Engineer: How does a binder grip a sheet of aromatic and aliphatic side chains while also satisfying the charged and polar groups around it? That is the problem at this site on a Cupin 2 conserved barrel domain-containing protein from leotiomyceta.

The target sequence: MSQDEAERKVREWGFNSVFTWTDRPNAHYPPHTHAGLTTHLILQGSLTLTYPDDEEPTKLVCGPGFRLDVDAHRRHEVWIGESGCTYVIGE

The starting nanobody: QVQLQESGGGLVQAGGSLKLSCTASGLTSSLYAMGWFRQIARKKREFVASIDLDYGDINYLDSVKGRFIISRDDAKNTLYLQMNSLKPEDTAVYYCAAQRGVGPPLMVDLYDYWGQGTQVTVSS

Computed backbone of the complex, before any changes:
Amino acid sequence: MSQDEAERKVREWGFNSVFTWTDRPNAHYPPHTHAGLTTHLILQGSLTLTYPDDEEPTKLVCGPGFRLDVDAHRRHEVWIGESGCTYVIGE
Amino acid sequence: QVQLQESGGGLVQAGGSLKLSCTASGLTSSLYAMGWFRQIARKKREFVASIDLDYGDINYLDSVKGRFIISRDDAKNTLYLQMNSLKPEDTAVYYCAAQRGVGPPLMVDLYDYWGQGTQVTVSS
């Protein structure tokens, strides 16, 4: 799936602010929140998500084609895979 | 512990240019990114441009590419936005912002520090 196709798809899902982002290998996003629903459509590489406030937090590994939605105000932590990660963000 | 002060806004005719400045003070040595956002009327703040302070990567909103140029003077702790070929739809309050934590420097929610804003009005 090309970048243009992926961005169009995320806009069709109802997100108005859509952009493609690439993280460097092994980047780490400490626990944080967003004010609204955010979506992430993985194009290349991988990222791993956890919700540290869940009773039994587990790690979810997200690879190409996966749609990751994070609810408004839900605290989450992210690790970028060894090959980096390219994904389309919708908010 | 970071303070941001914008300047350079004003009234300009369509096709004209303005250069915005943002001076940063305080604990600036560990900032991850700096950027410009704008707010049109009662809409949400919109990403305009950013610069990554580690790698120097620059990102632009698609509709301003080729017209706006973000730059930074490290010695002065000053961020600039050169705005050329201005259009009436560029009319907005422009905000300087700084991001301390790691993350995509296009996401408004990841910016920790904000200036008070400077008005840019583009008349036809």

Analyst: All structures and binding effects here are computed rather than measured. Numbering runs sequentially along each chain, without an antibody scheme. The binder's CDR3 loop lies across target F19, W21, Y29 and I89 and reaches the loop around H34, while CDR2 meets target R24.

Engineer: With that design as the baseline, where does D57→E stand? Binder D57 forms a salt bridge with target R24.

Analyst: Behind the baseline in predicted binding, with no reliable pose. Glutamate keeps the charge, so its extra methylene may spoil the geometry of the pair.

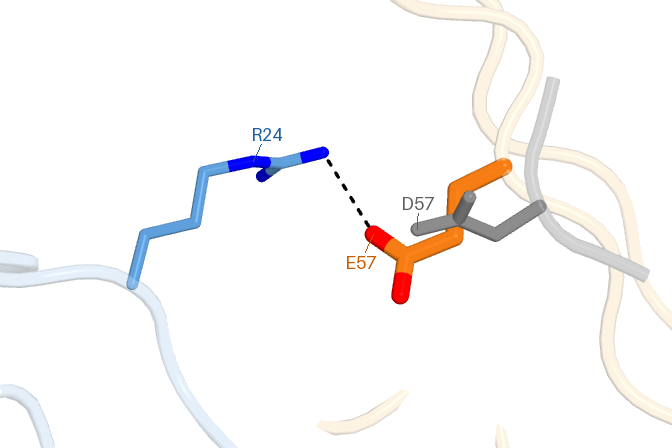
D57→E beside target R24, with the old side chain gray, the new one orange and target residues blue. The close-ups each come from a single predicted structure, whose polar contacts are dashed; the text counts only contacts that most of the models share.

Engineer: Binder G103 only grazes target Y29. What's the effect of G103→V?

Analyst: Negative, by prediction. The pose is uncertain, but the loop may need glycine's small size or backbone freedom.

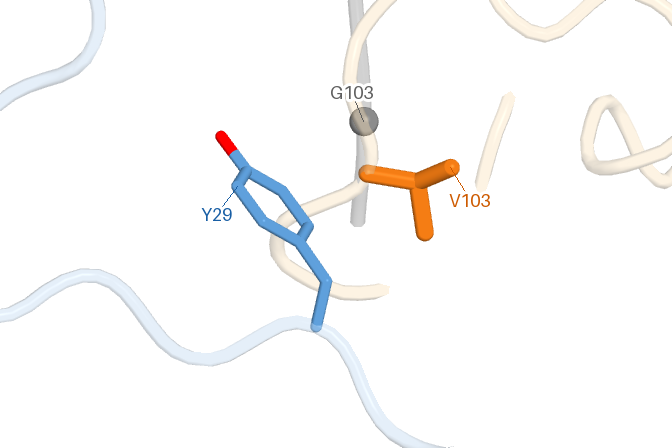
G103→V beside target Y29.

Engineer: How is binding affected by Y55→N/D57→P/D109→Y? Binder Y55 and D57 hold target R24. Binder D109 rests on target H34 and hydrogen-bonds to the A35 backbone, near the like charge of E91.

Analyst: Negatively, in the prediction, and no dependable pose emerges. Any relief of charge repulsion may be outweighed by losing both partners of R24, though the substitutions can't be separated.

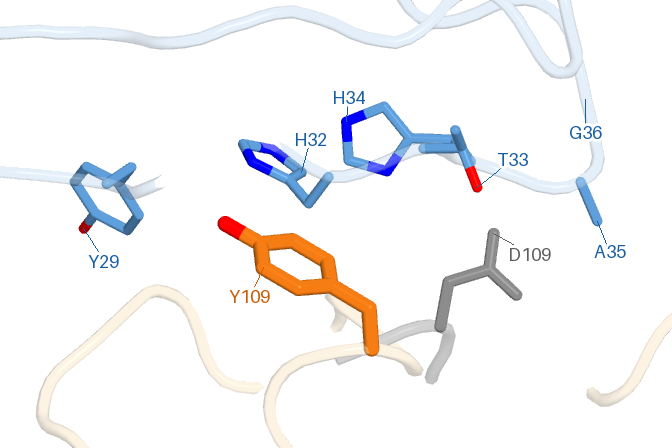
D109→Y near target H34, A35 and their neighbours.

Engineer: I'm thinking about Y55→S alone, replacing the ring that lies against target R24. Worth it?

Analyst: Probably not; binding is predicted to fall. The new contacts are unclear, but arginine often stacks on aromatic faces, and serine offers none.

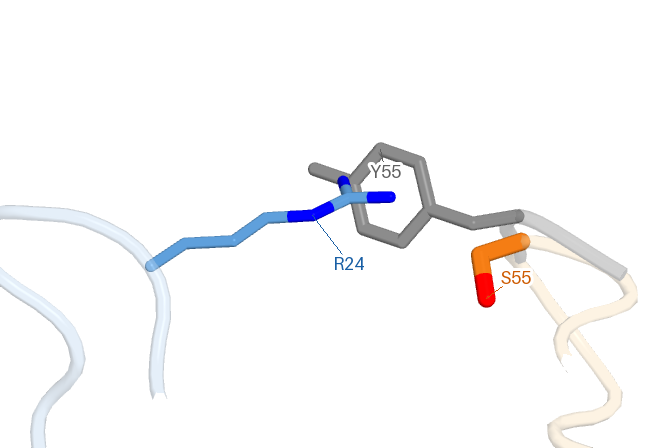
Y55→S beside target R24.

Engineer: Should Q99→R/V102→I/L110→Q be avoided? In CDR3, Q99 has no steady partner, V102 leans on target Y29, and L110 on target H34.

Analyst: No, predicted binding rises sharply, and this becomes the baseline. Binder Q110 hydrogen-bonds to target H34 and the T33 backbone, I102 stays on Y29, and R99 still lacks a steady contact. Elsewhere, binder N59 and P105 pick up target F19, and P104 picks up Y87. An amide plausibly suits that polar target loop better than leucine does, but the credit belongs to the whole set.

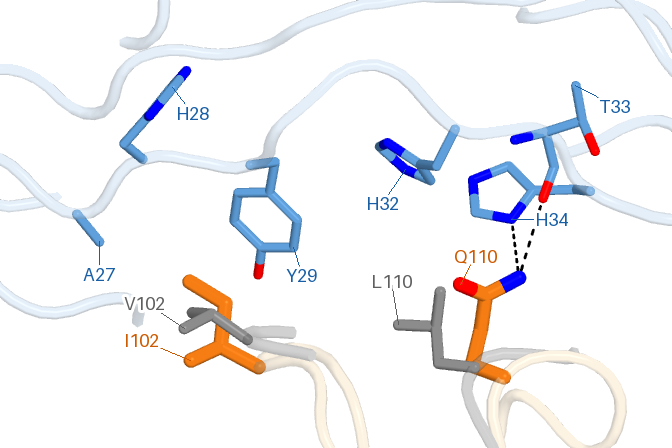
L110→Q and V102→I with target Y29, T33 and H34.

Engineer: Where does Y55→F/L106→I stand against this baseline? Binder Y55 sits on target R24, and L106 now touches target S17, F19 and E91.

Analyst: Ahead in predicted binding, so both carry forward. Binder F55 keeps R24, suggesting the hydroxyl is dispensable, while I106 settles against target F19 and I89. Isoleucine's branching may fit that hydrophobic patch better, although neither substitution is isolated.

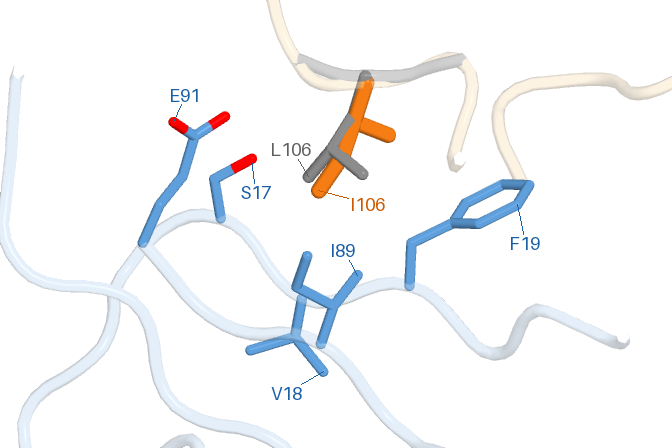
L106→I among target S17, F19, I89 and E91.

Engineer: What does I102→Y/P105→I/I106→L do? Binder I102 touches target Y29, P105 spans F19 and W21, and I106 meets F19 and I89.

Analyst: Negative, and strongly so by prediction. Binder Y102 adds target A27 and a hydrogen bond to D23, I105 keeps only W21, and L106 trades I89 for W21. Binder N59, P104 and M107 lose target F19, Y87 and E91 respectively, and binder D109 comes near the negative E91. The new contacts seem not to repay the disturbance along the loop.

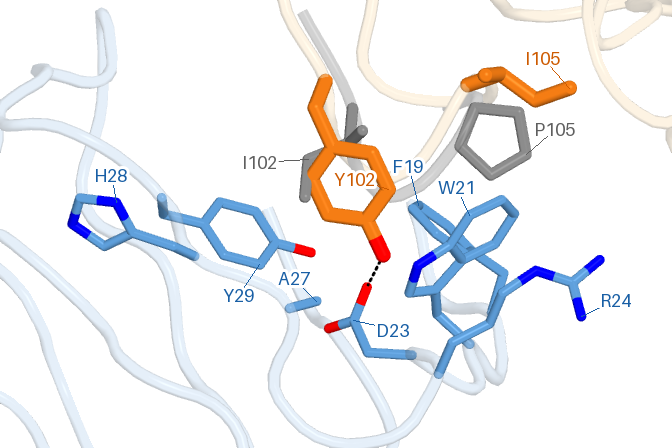
I102→Y and P105→I with target F19, W21, D23 and Y29.

Engineer: How is binding affected by F55→Y/I102→P/I106→L? Binder F55 covers target R24, I102 covers Y29, and I106 covers F19 and I89.

Analyst: Very negatively, as modelled. The first two positions keep their partners, but L106 holds only F19, and binder N59 and M107 lose target F19 and E91. This undoes the pair adopted earlier and adds a proline that may constrain CDR3 awkwardly; either could contribute.

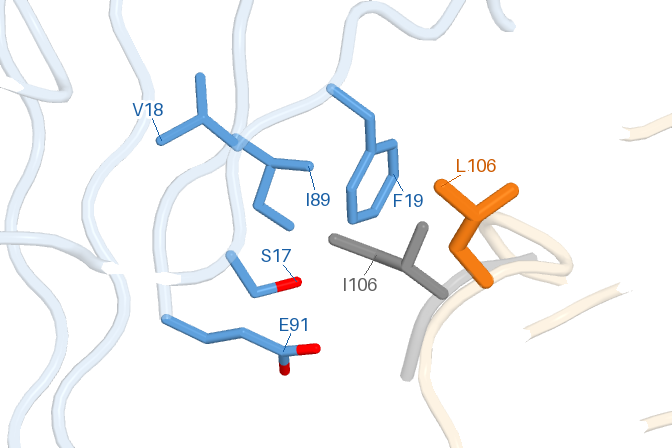
I106→L among target S17, F19, I89 and E91.

Engineer: Is D54→K worth a round? That CDR2 aspartate has no lasting contact with the target.

Analyst: Probably, yes. A gain in binding is predicted, and it joins the baseline. The lysine has no lasting partner either, so the contacts don't explain the result.

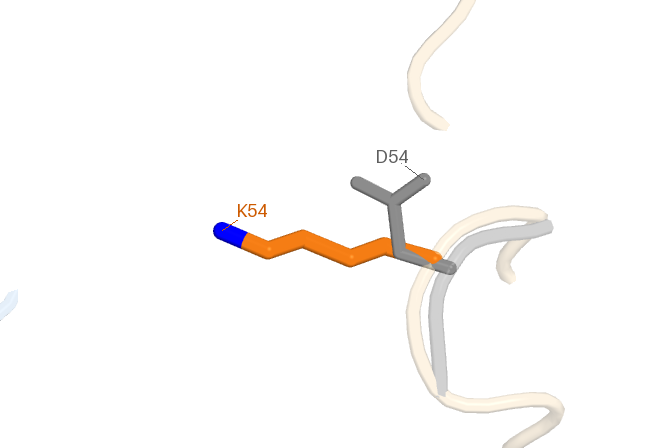
D54→K, with no target residue close enough to draw.

Engineer: Should G103→N be avoided? The glycine now brushes target W21 and Y29.

Analyst: Yes, predicted binding drops steeply, leaving no trustworthy pose. Polar asparagine loses as nonpolar valine does, which points to size or backbone shape more than polarity.

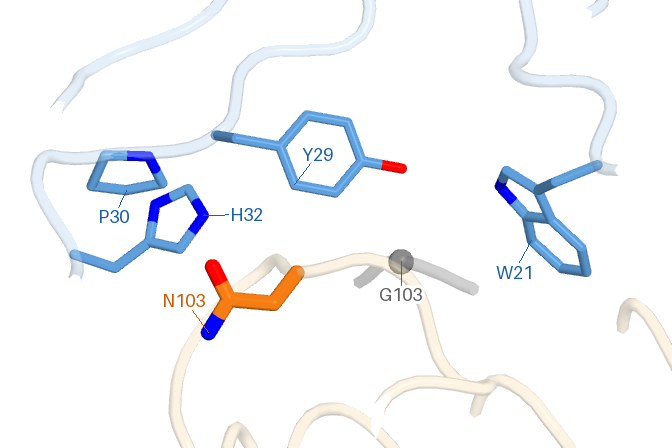
G103→N near target W21, Y29, P30 and H32.

Engineer: Where does I106→S stand? The isoleucine lies against target S17, F19 and I89.

Analyst: Behind the baseline in expected binding. Serine scarcely reaches F19, and binder M107 loses target E91. A small polar side chain probably leaves the hydrophobic patch poorly covered.

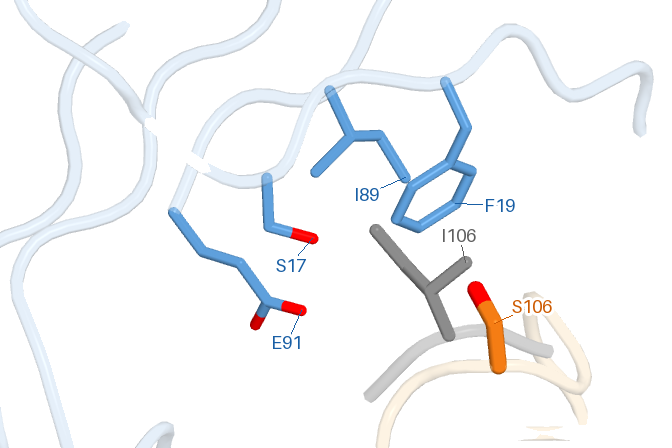
I106→S with target S17, F19, I89 and E91.

Engineer: What's the effect of Y32→F/G103→S/I106→V? Binder Y32, in CDR1, skims target W21, G103 skims W21 and Y29, and I106 covers S17, F19 and I89.

Analyst: Strongly negative, by prediction. Binder F32 has no steady contact, S103 grazes Y29, and V106 retains only F19. The surrounding packing shifts too: binder N59 moves from target F19 to W21, P104 swaps Y87 for Y29, and P105 loses F19 as binder F47 gains it. Replacing the glycine may reshape the loop, but this round can't assign blame.

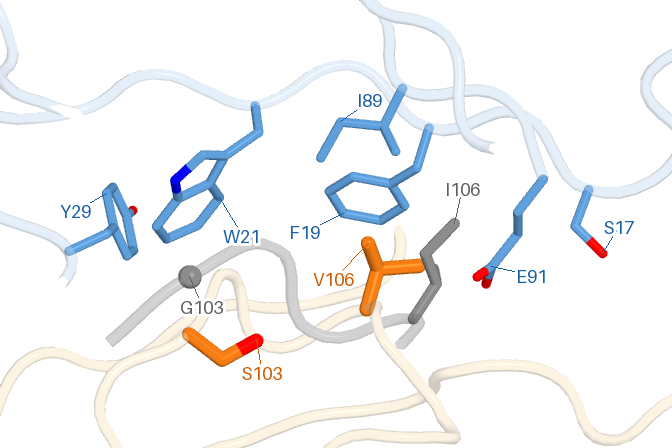
I106→V and G103→S with target F19, W21, Y29 and I89.

Engineer: How is binding affected by N59→W/G103→W? Binder N59, in CDR2, rests on target F19, and G103 lightly touches W21 and Y29.

Analyst: Negatively, with a large predicted loss and an unresolved pose. Two indole rings may be too bulky here, though this says little about position 59 alone.

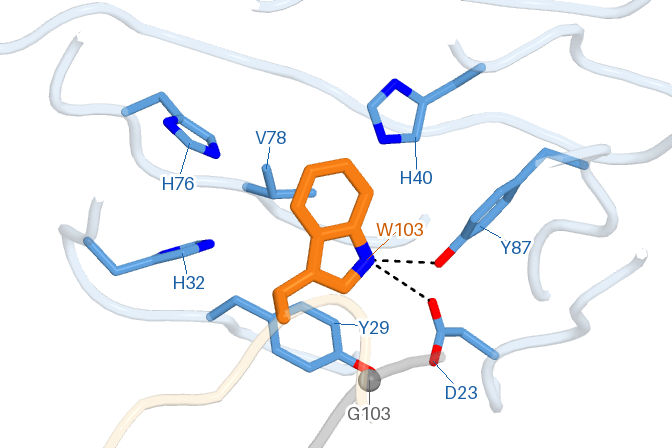
G103→W with target Y29, H32, Y87 and nearby residues.

Engineer: I'm considering P105→L, where the proline lies across target F19 and W21. Worth it?

Analyst: Probably not; binding is predicted to fall a long way. No convincing pose remains. Leucine is also hydrophobic, so proline likely contributes through its compact ring and its hold on the backbone.

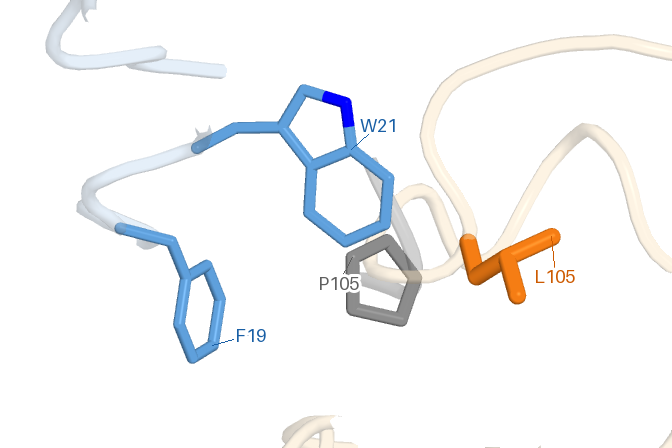
P105→L beside target F19 and W21.

Engineer: Should G103→Q/I106→V be avoided? The glycine just reaches target W21 and Y29, and the isoleucine contacts S17, F19 and I89.

Analyst: Yes, computed binding drops heavily, and the placement is uncertain. That fits the other glycine replacements, although the smaller valine may also cost some packing.

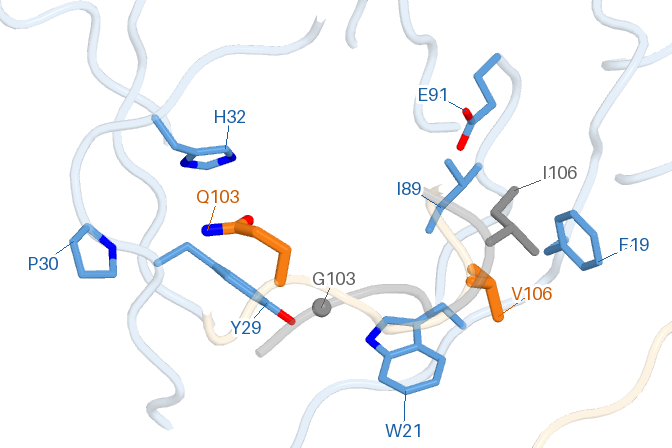
I106→V and G103→Q near target F19, W21, Y29 and I89.

Engineer: Where does Y32→F/F55→A/P104→L stand? Binder Y32 grazes target W21, F55 lies on R24, and P104 nestles among W21, Y87 and I89.

Analyst: Far behind the baseline in predicted binding, without a reliable pose. Removing the aromatic face beside R24 and the rigid proline could each hurt, but their shares are unknown.

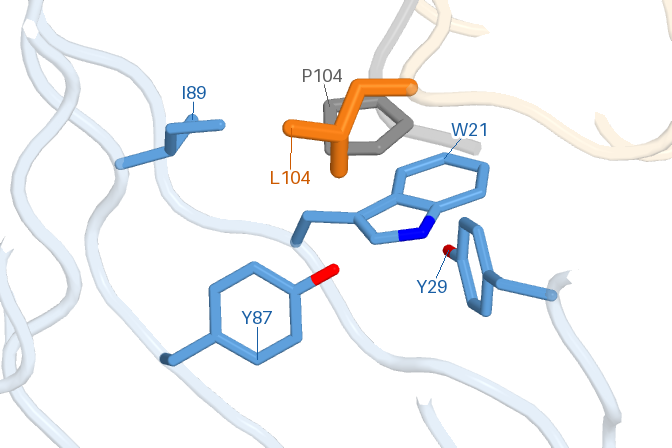
P104→L laid onto the earlier design's pose, with target W21, Y29, Y87 and I89.

Engineer: Which design comes out best overall?

Analyst: The one carrying D54→K/Y55→F/Q99→R/V102→I/L106→I/L110→Q. It is predicted to bind far better than the start, with a confidently modelled interface.

Its sequence: QVQLQESGGGLVQAGGSLKLSCTASGLTSSLYAMGWFRQIARKKREFVASIDLKFGDINYLDSVKGRFIISRDDAKNTLYLQMNSLKPEDTAVYYCAARRGIGPPIMVDQYDYWGQGTQVTVSS

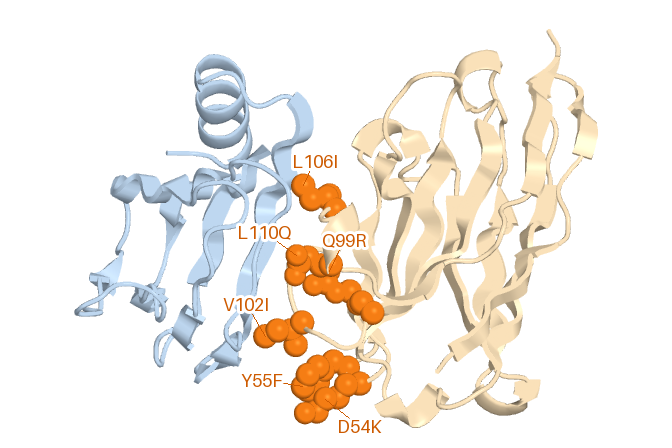
The final complex, with the target pale blue, the binder pale orange and side chains that differ from the start as orange spheres.

Engineer: So what does this target want from a binder?

Analyst: The predictions favor a compact hydrophobic CDR3 over the target's strands: binder I102 on Y29, P104 on W21, Y87 and I89, P105 on F19 and W21, and I106 on S17, F19 and I89, with glycine kept at 103. Binder M107, never varied, lies against target H34, I89 and E91.

At the edges, they favor hydrogen bonds from binder D109 and Q110 to the backbone of target A35 and T33, and an aromatic ring at binder 55 with aspartate at 57 to hold target R24. Lysine at binder 54 is favored for no visible reason. Framework D62 remains near the like charge of target E7, with its effect untested.

They argue against adding a side chain at binder 103, replacing P105 and possibly P104, lengthening D57, or putting a small polar residue at 55 or 106.